The starting design is a nanobody set against the nucleoid-associated protein JoomaDRAFT_3351 from Galbibacter. Its CDR3 loop runs along a strand of the target, while CDR2 rests on a helix.

Target sequence, possibly a single domain: MFGDLMGMMGKLKETQQKIEETKKRLDTITVSEESADKLLSITMTANRELKSLEINDELLQDKEQLEDYLVLHINKAIEQATKINEAELGAVAKEGMPNIPGMDMFK

Starting nanobody: QVQLVESGGGLVQAGDSLTLSCAASGRTSSISTMGWFRQHPGKEREFVASIFRIGDLEYYADSVKGRFTISRDDVKNMVYLQMNSLKPEDTAVYYCAAINADQYSSSPSNYQYWGQGTQVTVSS

This is the structural model for those sequences.
């Protein structure tokens, strides 16, 4: 019983370190979103930091169209980045869930 | 250098199912994303589905959600596209593609490696 608790506490500390390392690694993973007509391209990290925007001059001719494209495609990039972010951090957090001391007694 | 070879295309009837396969060889350890694109006659390649190595995250174009499933077999270095409830609109050349970086994208511009393509024809 006491050894299981100490093992669980060690696992929790190790998991927190892995979470911090994963957060840093997510800065190196990117998502690229491009409009179907290729007039707008967006690159963003898996921590949702926008890295670049490439806007074709054709979009500069219509302010409202440009604004609509930006809203649509930035939100799509955020959605893709969030899926990766949650999958990576969720897997690490789930892997670190220790056995609860006394669980065998509840059987 | 990575080589991609598609197989499994053919002529089928509307409502049928078909499985496409993509065999990857060469320096595959750095491949983060594998996916499928298709090209209708006279049009640009369009995104169909992709799978990211971490978490096996799957992405699908809206036009194929619920009908197509992407999967992979790391032991065989294979990626599959299961196509169910096929429609005449699905007629196209299907390409397997890969990204050699830690990157997700639905844009063909971000894929470095491409297969030769396999024809899928769905008759009504």
């Amino acid at each position: 019983m006491f050894g299981d608790l100490m093992g669980m506490m060690g696992k929790l500390k190790e998991t927190q370190q892995k979470i911090e390392e994963t957060k840093k690694r997510l800065d190196t993973i990117t998502v690229s979103e491009e409009s179907a007509d290729k007039l707008l391209s967006i690159t963003m990290t898996a921590n949702r930091e926008l890295k670049s925007l490439e806007i074709n001059d054709e979009l500069l001719q219509d302010k409202e169209q440009l604004e609509d494209y930006l809203v649509l495609h930035i939100n799509k990039a955020i959605e893709q980045a969030t899926k990766i972010n949650e999958a990576e951090l969720g897997a690490v957090a789930k892997e670190g869930m220790p056995n609860i001391p006394g669980m065998d007694m509840f059987k | 250098q990575v080589q991609l070879v598609e197989s499994g295309g053919g002529l089928v009837q509307a409502g049928d199912s078909l499985t496409l396969s993509c065999a990857a060889s060469g320096r595959t350890s750095s491949i983060s994303t594998m996916g499928w694109f298709r090209q209708h006659p006279g049009k640009e390649r369009e995104f169909v589905a992709s799978i990211f190595r971490i978490g096996d995250l799957e992405y699908y174009a809206d036009s194929v959600k619920g009908r197509f499933t992407i999967s992979r077999d790391d032991v065989k270095n294979m990626v599959y596209l299961q196509m169910n409830s096929l429609k005449p609109e699905d007629t196209a050349v299907y390409y397997c593609a890969a990204i050699n970086a830690d990157q997700y994208s639905s844009s063909p511009s971000n894929y470095q490696y491409w297969g030769q393509g396999t024809q899928v024809t769905v008759s009504s």

Numbering is sequential along each chain, with no antibody scheme. All structures and outcomes here come from computation, not experiment.

In CDR3, Asp102 and Tyr104 pair their backbones with the target strand at Thr30 and Ser32, and Ser107 hydrogen-bonds to its Glu34. In CDR2, Phe52, Leu57 and Tyr59 cover the target's Gln80, Lys83, Ile84 and Ala87. Framework Glu44 forms a salt bridge with target Lys38. This nanobody is the first working design, and each substitution is made on the best design so far.

## Design 1: position 103

Valine goes in place of CDR3's Gln103, which hydrogen-bonds to target Ser32. The predicted call is no real difference. Valine only grazes target Thr30, but binder Asn110 picks up a bond to Ser32, perhaps compensating. Glutamine stays.

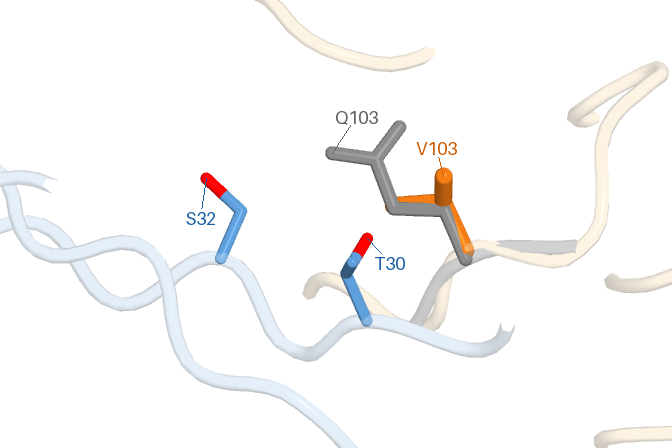
Valine (orange) in place of Gln103 (gray), with target Thr30 and Ser32 (blue). In every panel, a dashed line is a polar contact in that particular model; a bond that most other predictions lack is treated as absent in the text.

## Design 2: position 105

Asparagine goes in place of CDR3's Ser105, which lies against target Ser32 and hydrogen-bonds to its backbone. The variant is a weaker predicted binder. No reliable pose emerges; the larger amide may crowd the strand. Serine stays.

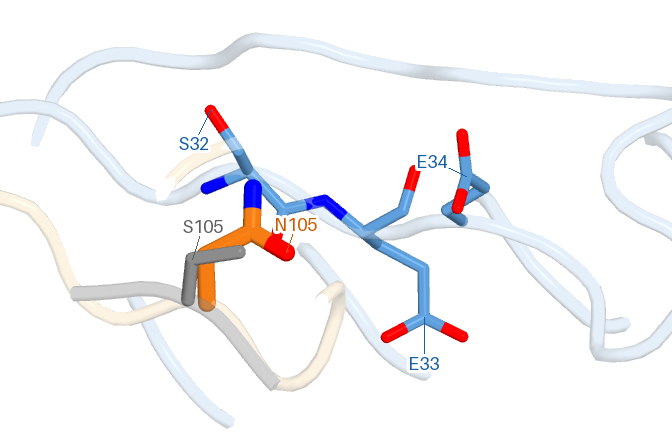
Asparagine in place of Ser105, overlaid on the earlier pose with target Ser32, Glu33 and Glu34.

## Design 3: position 102

Phenylalanine goes in place of Asp102, which touches target Ile29 and pairs with the Thr30 backbone. In the model, this seems to disfavor complex formation. The placement becomes uncertain, suggesting that a ring suits this spot less than a short acid does. Aspartate remains.

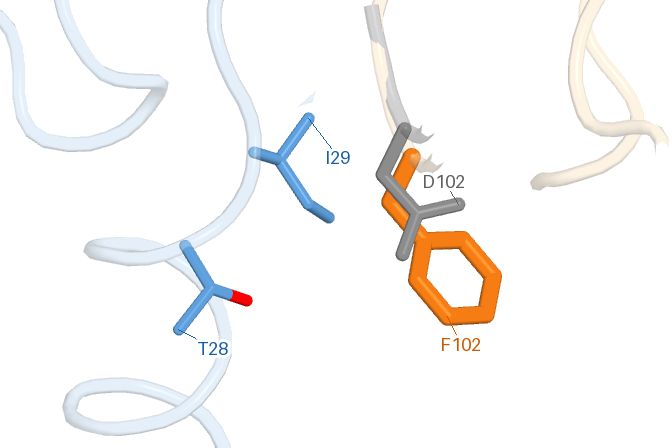
Phenylalanine in place of Asp102, near target Thr28 and Ile29.

## Design 4: position 57

Isoleucine goes in place of Leu57, which rests on Ile84 and Ala87 of the target helix. The result is a computed improvement. Isoleucine keeps those contacts and adds target Lys83, so branching nearer the backbone may fit the helix surface better. This becomes the working design.

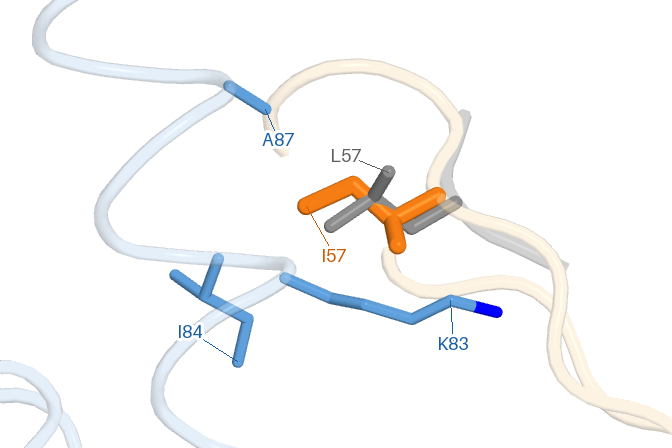
Isoleucine in place of Leu57, with target Lys83, Ile84 and Ala87.

## Design 5: position 102

Introduce tyrosine in place of Asp102, beside target Ile29 and Thr30, and what you get is a steep decline in predicted binding. As with phenylalanine, no dependable pose appears. Both rings add bulk and remove a negative charge, and either change could be responsible. Aspartate is kept.

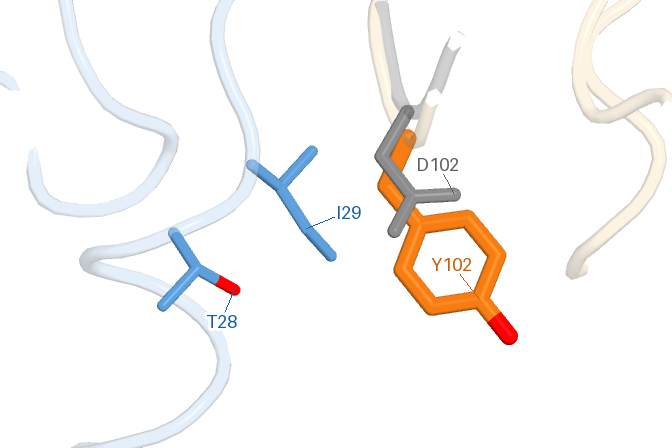
Tyrosine in place of Asp102, near target Thr28 and Ile29.

## Design 6: position 59

Arginine goes in place of Tyr59, which in the working design lies on target Gln80 and hydrogen-bonds to its backbone. By prediction, this variant may well bind less tightly.

Arginine reaches instead for the target strand, bonding to the Ser32 backbone and forming a salt bridge with Glu33. Nearby contacts rearrange, and binder Ile57 loses target Ala87. An exposed ion pair apparently does not repay the loss of a ring on the helix, so tyrosine stays.

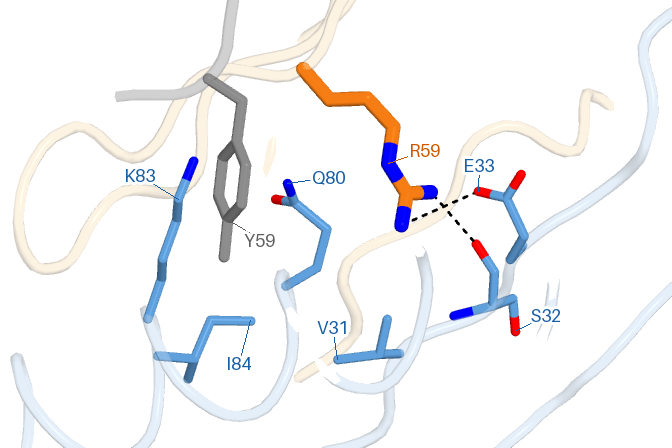
Arginine in place of Tyr59, with target Ser32, Glu33, Gln80 and their neighbors.

## Design 7: position 105

Threonine goes in place of Ser105, now only brushing target Ser32. The computed call is far worse. The nanobody has no trustworthy pose, which suggests that even an added methyl group is hard to accommodate. Serine is retained.

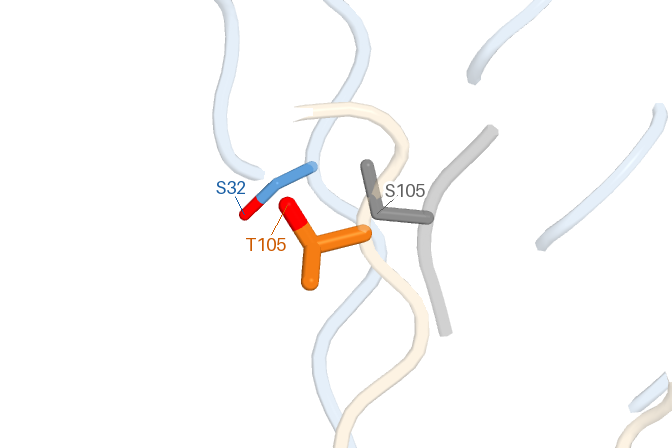
Threonine in place of Ser105, beside target Ser32.

## Design 8: position 55

Aspartate goes in place of CDR2's Gly55, which has no lasting target contact. The variant is predicted to be about as effective a binder. Aspartate meets target Ala87 but brings its charge close to the similarly charged Glu88, and the effects may cancel. Glycine stays.

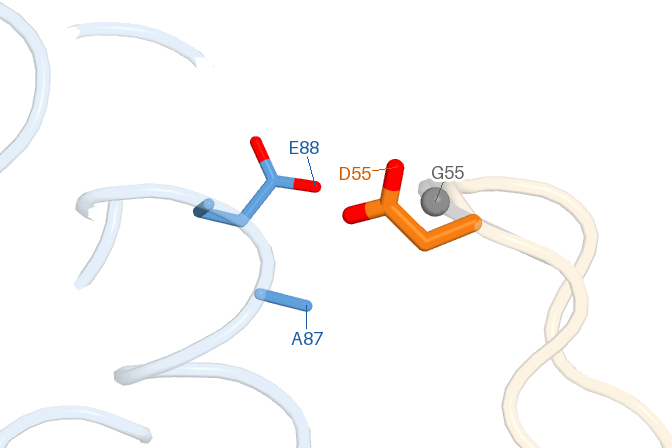
Aspartate in place of Gly55, with target Ala87 and Glu88.

## Design 9: position 105

Glutamine in place of Ser105, which lightly touches target Ser32, seems in the model to strongly disfavor complex formation. Again no convincing pose forms. Glutamine is polar and flexible, so size looks the likelier problem. The substitution is dropped.

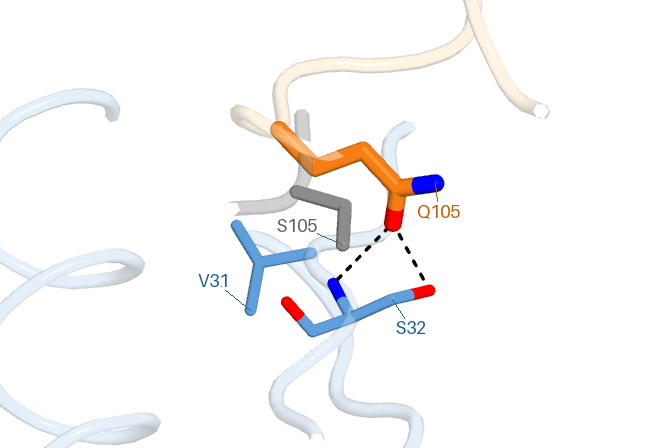
Glutamine in place of Ser105, near target Val31 and Ser32.

## Design 10: position 109

Isoleucine goes in place of CDR3's Ser109, which makes no consistent contact with the target. The predicted result is essentially no change. Isoleucine finds no steady partner either, so its hydrophobic surface presumably adds nothing. Serine remains.

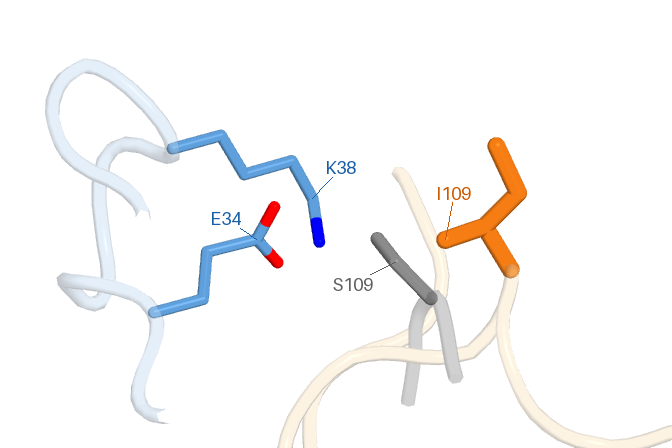
Isoleucine in place of Ser109, with target Glu34 and Lys38.

## Design 11: position 54

Introduce threonine in place of CDR2's Ile54, which leans on target Glu88, and predicted binding improves. Threonine touches target Ala87 as well as Glu88 and hydrogen-bonds to the latter, although binder Gln103 loses its bond to target Ser32. A hydroxyl is probably a better neighbor for a carboxylate than plain hydrocarbon is. The working design now carries Thr54 and Ile57.

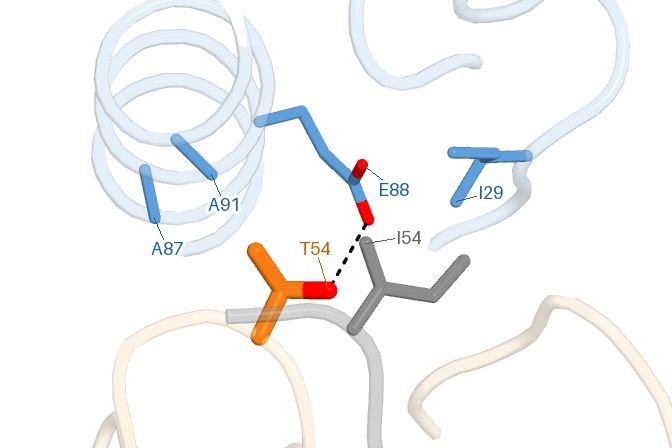
Threonine in place of Ile54, with target Ile29, Ala87, Glu88 and Ala91.

## Design 12: position 106

Phenylalanine goes in place of CDR3's Ser106, which pairs its backbone with target Ser32 and hydrogen-bonds to the Glu34 backbone. As modelled, the variant may well bind far less tightly. No pose is well supported, plausibly because a ring cannot fit so close to the strand. Serine stays.

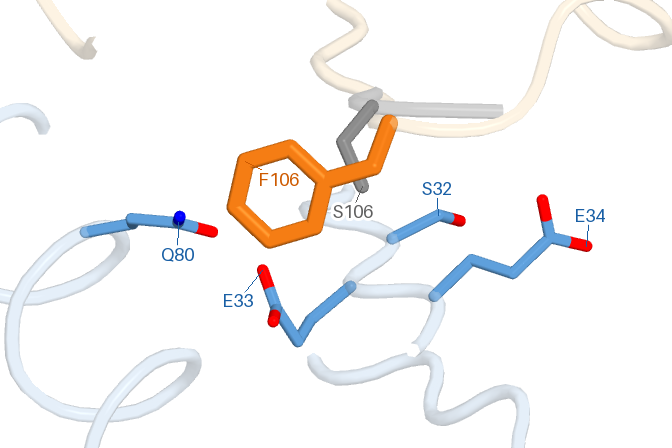
Phenylalanine in place of Ser106, overlaid on the earlier pose with target Ser32, Glu33, Glu34 and Gln80.

## Design 13: position 110

Leucine goes in place of CDR3's Asn110, which just grazes target Ser32. The predicted call is much worse. Leucine makes the same faint contact, which explains little. Elsewhere, binder Arg45 and Ser106 lose hydrogen bonds to target Lys38 and Glu34 respectively, so asparagine may help hold the loop in shape. It is kept.

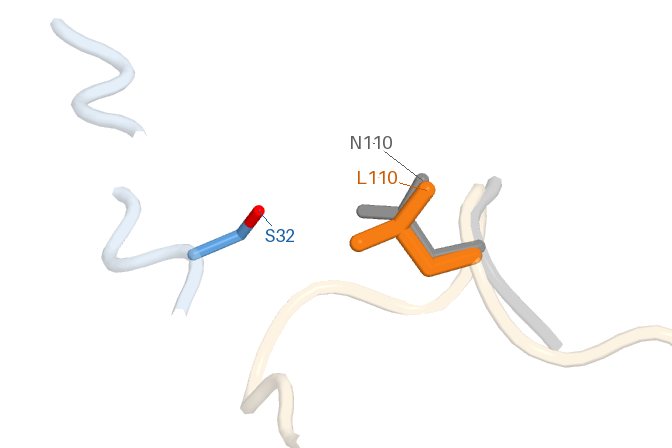
Leucine in place of Asn110, near target Ser32.

## Design 14: position 106

Threonine goes in place of Ser106, the partner of the target's Ser32 and Glu34 backbones. The variant is a weaker computed binder. Threonine loses those bonds and only skims target Ser32, Glu33 and Gln80. Some neighbors gain contacts, but the framework's links to target Lys38 and Lys76 disappear. The extra methyl may shift the whole nanobody, and serine is retained.

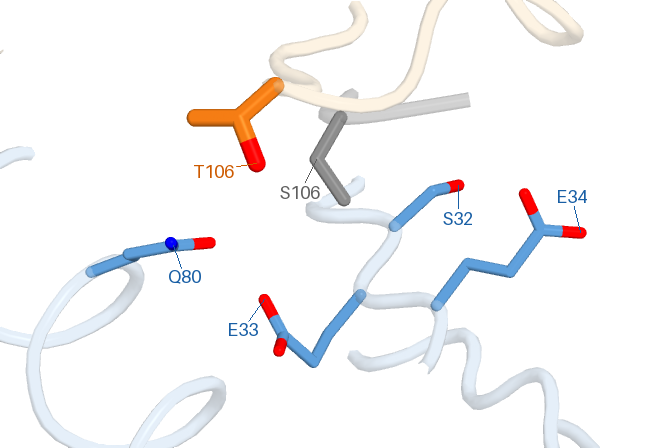
Threonine in place of Ser106, with target Ser32, Glu33, Glu34 and Gln80.

## Design 15: position 104

Tryptophan goes in place of Tyr104, which pairs with the target backbone at Thr30 and Ser32 and packs against Val31 and Gln80. In the model, this seems to strongly favor complex formation.

Tryptophan preserves those interactions and extends its packing to target Ser32 and Ile84. The larger ring likely fills the space between strand and helix more completely without disturbing the backbone pairing. Trp104 joins the working design.

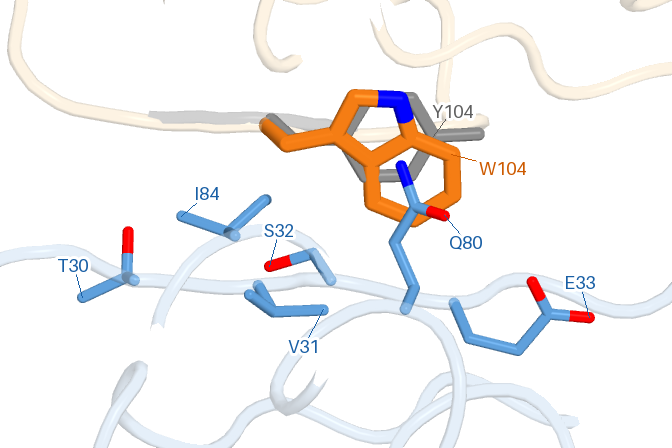
Tryptophan in place of Tyr104, with target Thr30, Val31, Ser32, Gln80 and Ile84.

## Design 16: position 106

Glycine goes in place of Ser106, still bonded to the target's Ser32 and Glu34 backbones. The result is a large predicted regression. Glycine keeps only a glancing contact with Ser32, and other bonds reshuffle. Since smaller and larger residues both fare worse, serine probably supplies a well-placed hydroxyl as well as a close fit. It stays.

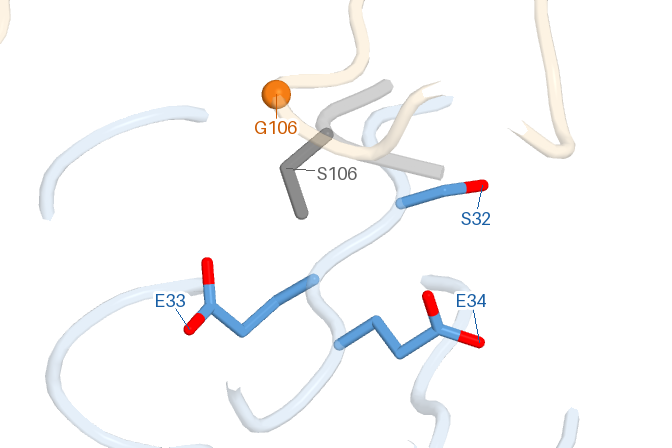
Glycine in place of Ser106, with target Ser32, Glu33 and Glu34.

## Design 17: position 52

Introduce leucine in place of Phe52, which sits on target Ile84, and predicted binding falls sharply. The model finds no secure placement. Leucine is hydrophobic too, so the breadth or flatness of the ring may be what matters. Phenylalanine remains.

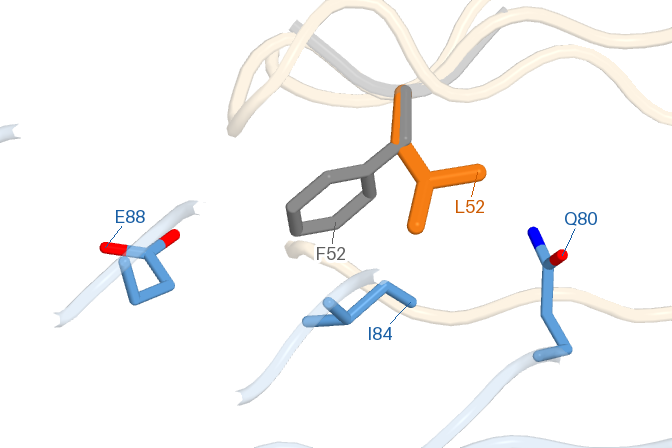
Leucine in place of Phe52, overlaid on the earlier pose with target Gln80, Ile84 and Glu88.

## Design 18: position 105

Isoleucine goes in place of Ser105, still in faint contact with target Ser32. By prediction, this variant may well bind much less tightly. Its pose is unresolved, like those of the other larger residues tried here, which points to a lack of room whatever the polarity. Serine is kept.

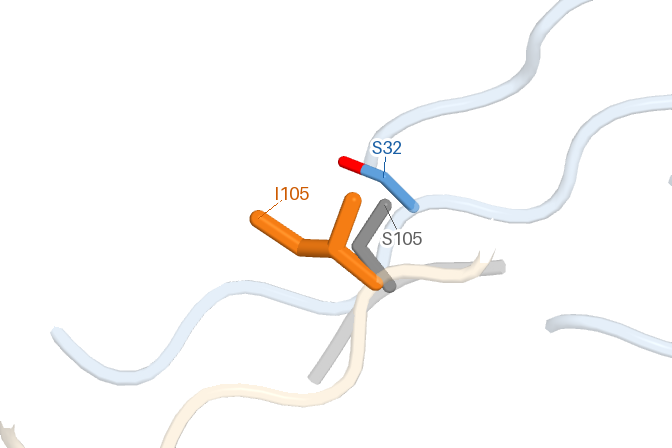
Isoleucine in place of Ser105, overlaid on the earlier pose with target Ser32.

## The final design and the target's preferences

The best design is that of Design 15, combining Thr54, Ile57 and Trp104. Its interface is modelled with confidence, and it is predicted to bind far better than the start.

Final nanobody: QVQLVESGGGLVQAGDSLTLSCAASGRTSSISTMGWFRQHPGKEREFVASIFRTGDIEYYADSVKGRFTISRDDVKNMVYLQMNSLKPEDTAVYYCAAINADQWSSSPSNYQYWGQGTQVTVSS

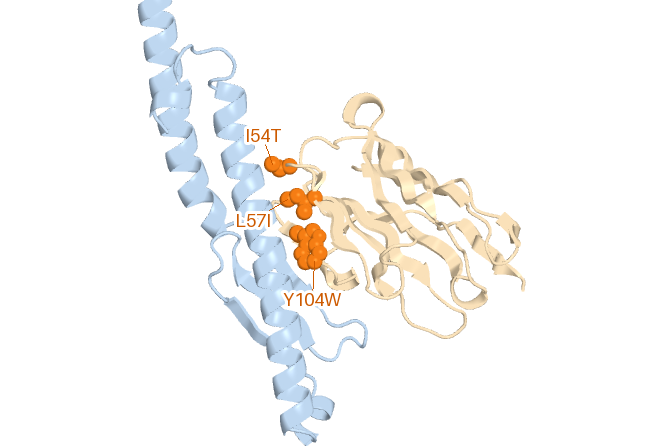
The final complex, with the target pale blue, the binder pale orange and the substituted side chains as orange spheres.

Along the target strand, the predictions favor backbone pairing from binder positions 102, 104 and 106, with a large aromatic at 104 bridging to the helix. They favor aspartate at 102, which in the final model forms a salt bridge with target Arg25, serine at 105 and 106, and asparagine at 110. Binder Ser107 and the framework's Glu44, Arg45 and Asp62 add contacts whose worth is untested.

On the helix, they favor aromatic rings at binder positions 52 and 59, isoleucine at 57 over target Lys83, Ile84 and Ala87, and a small hydrogen-bond donor at 54 facing target Glu88.

They argue against rings at 102, anything larger than serine at 105, and trading Phe52, Tyr59, Ser106 or Asn110 for the residues tried. The substitutions at 55, 103 and 109 make little computed difference. Light contact is no guarantee of freedom, however: binder positions 105 and 110 scarcely meet the target, yet are among the most sensitive in these predictions.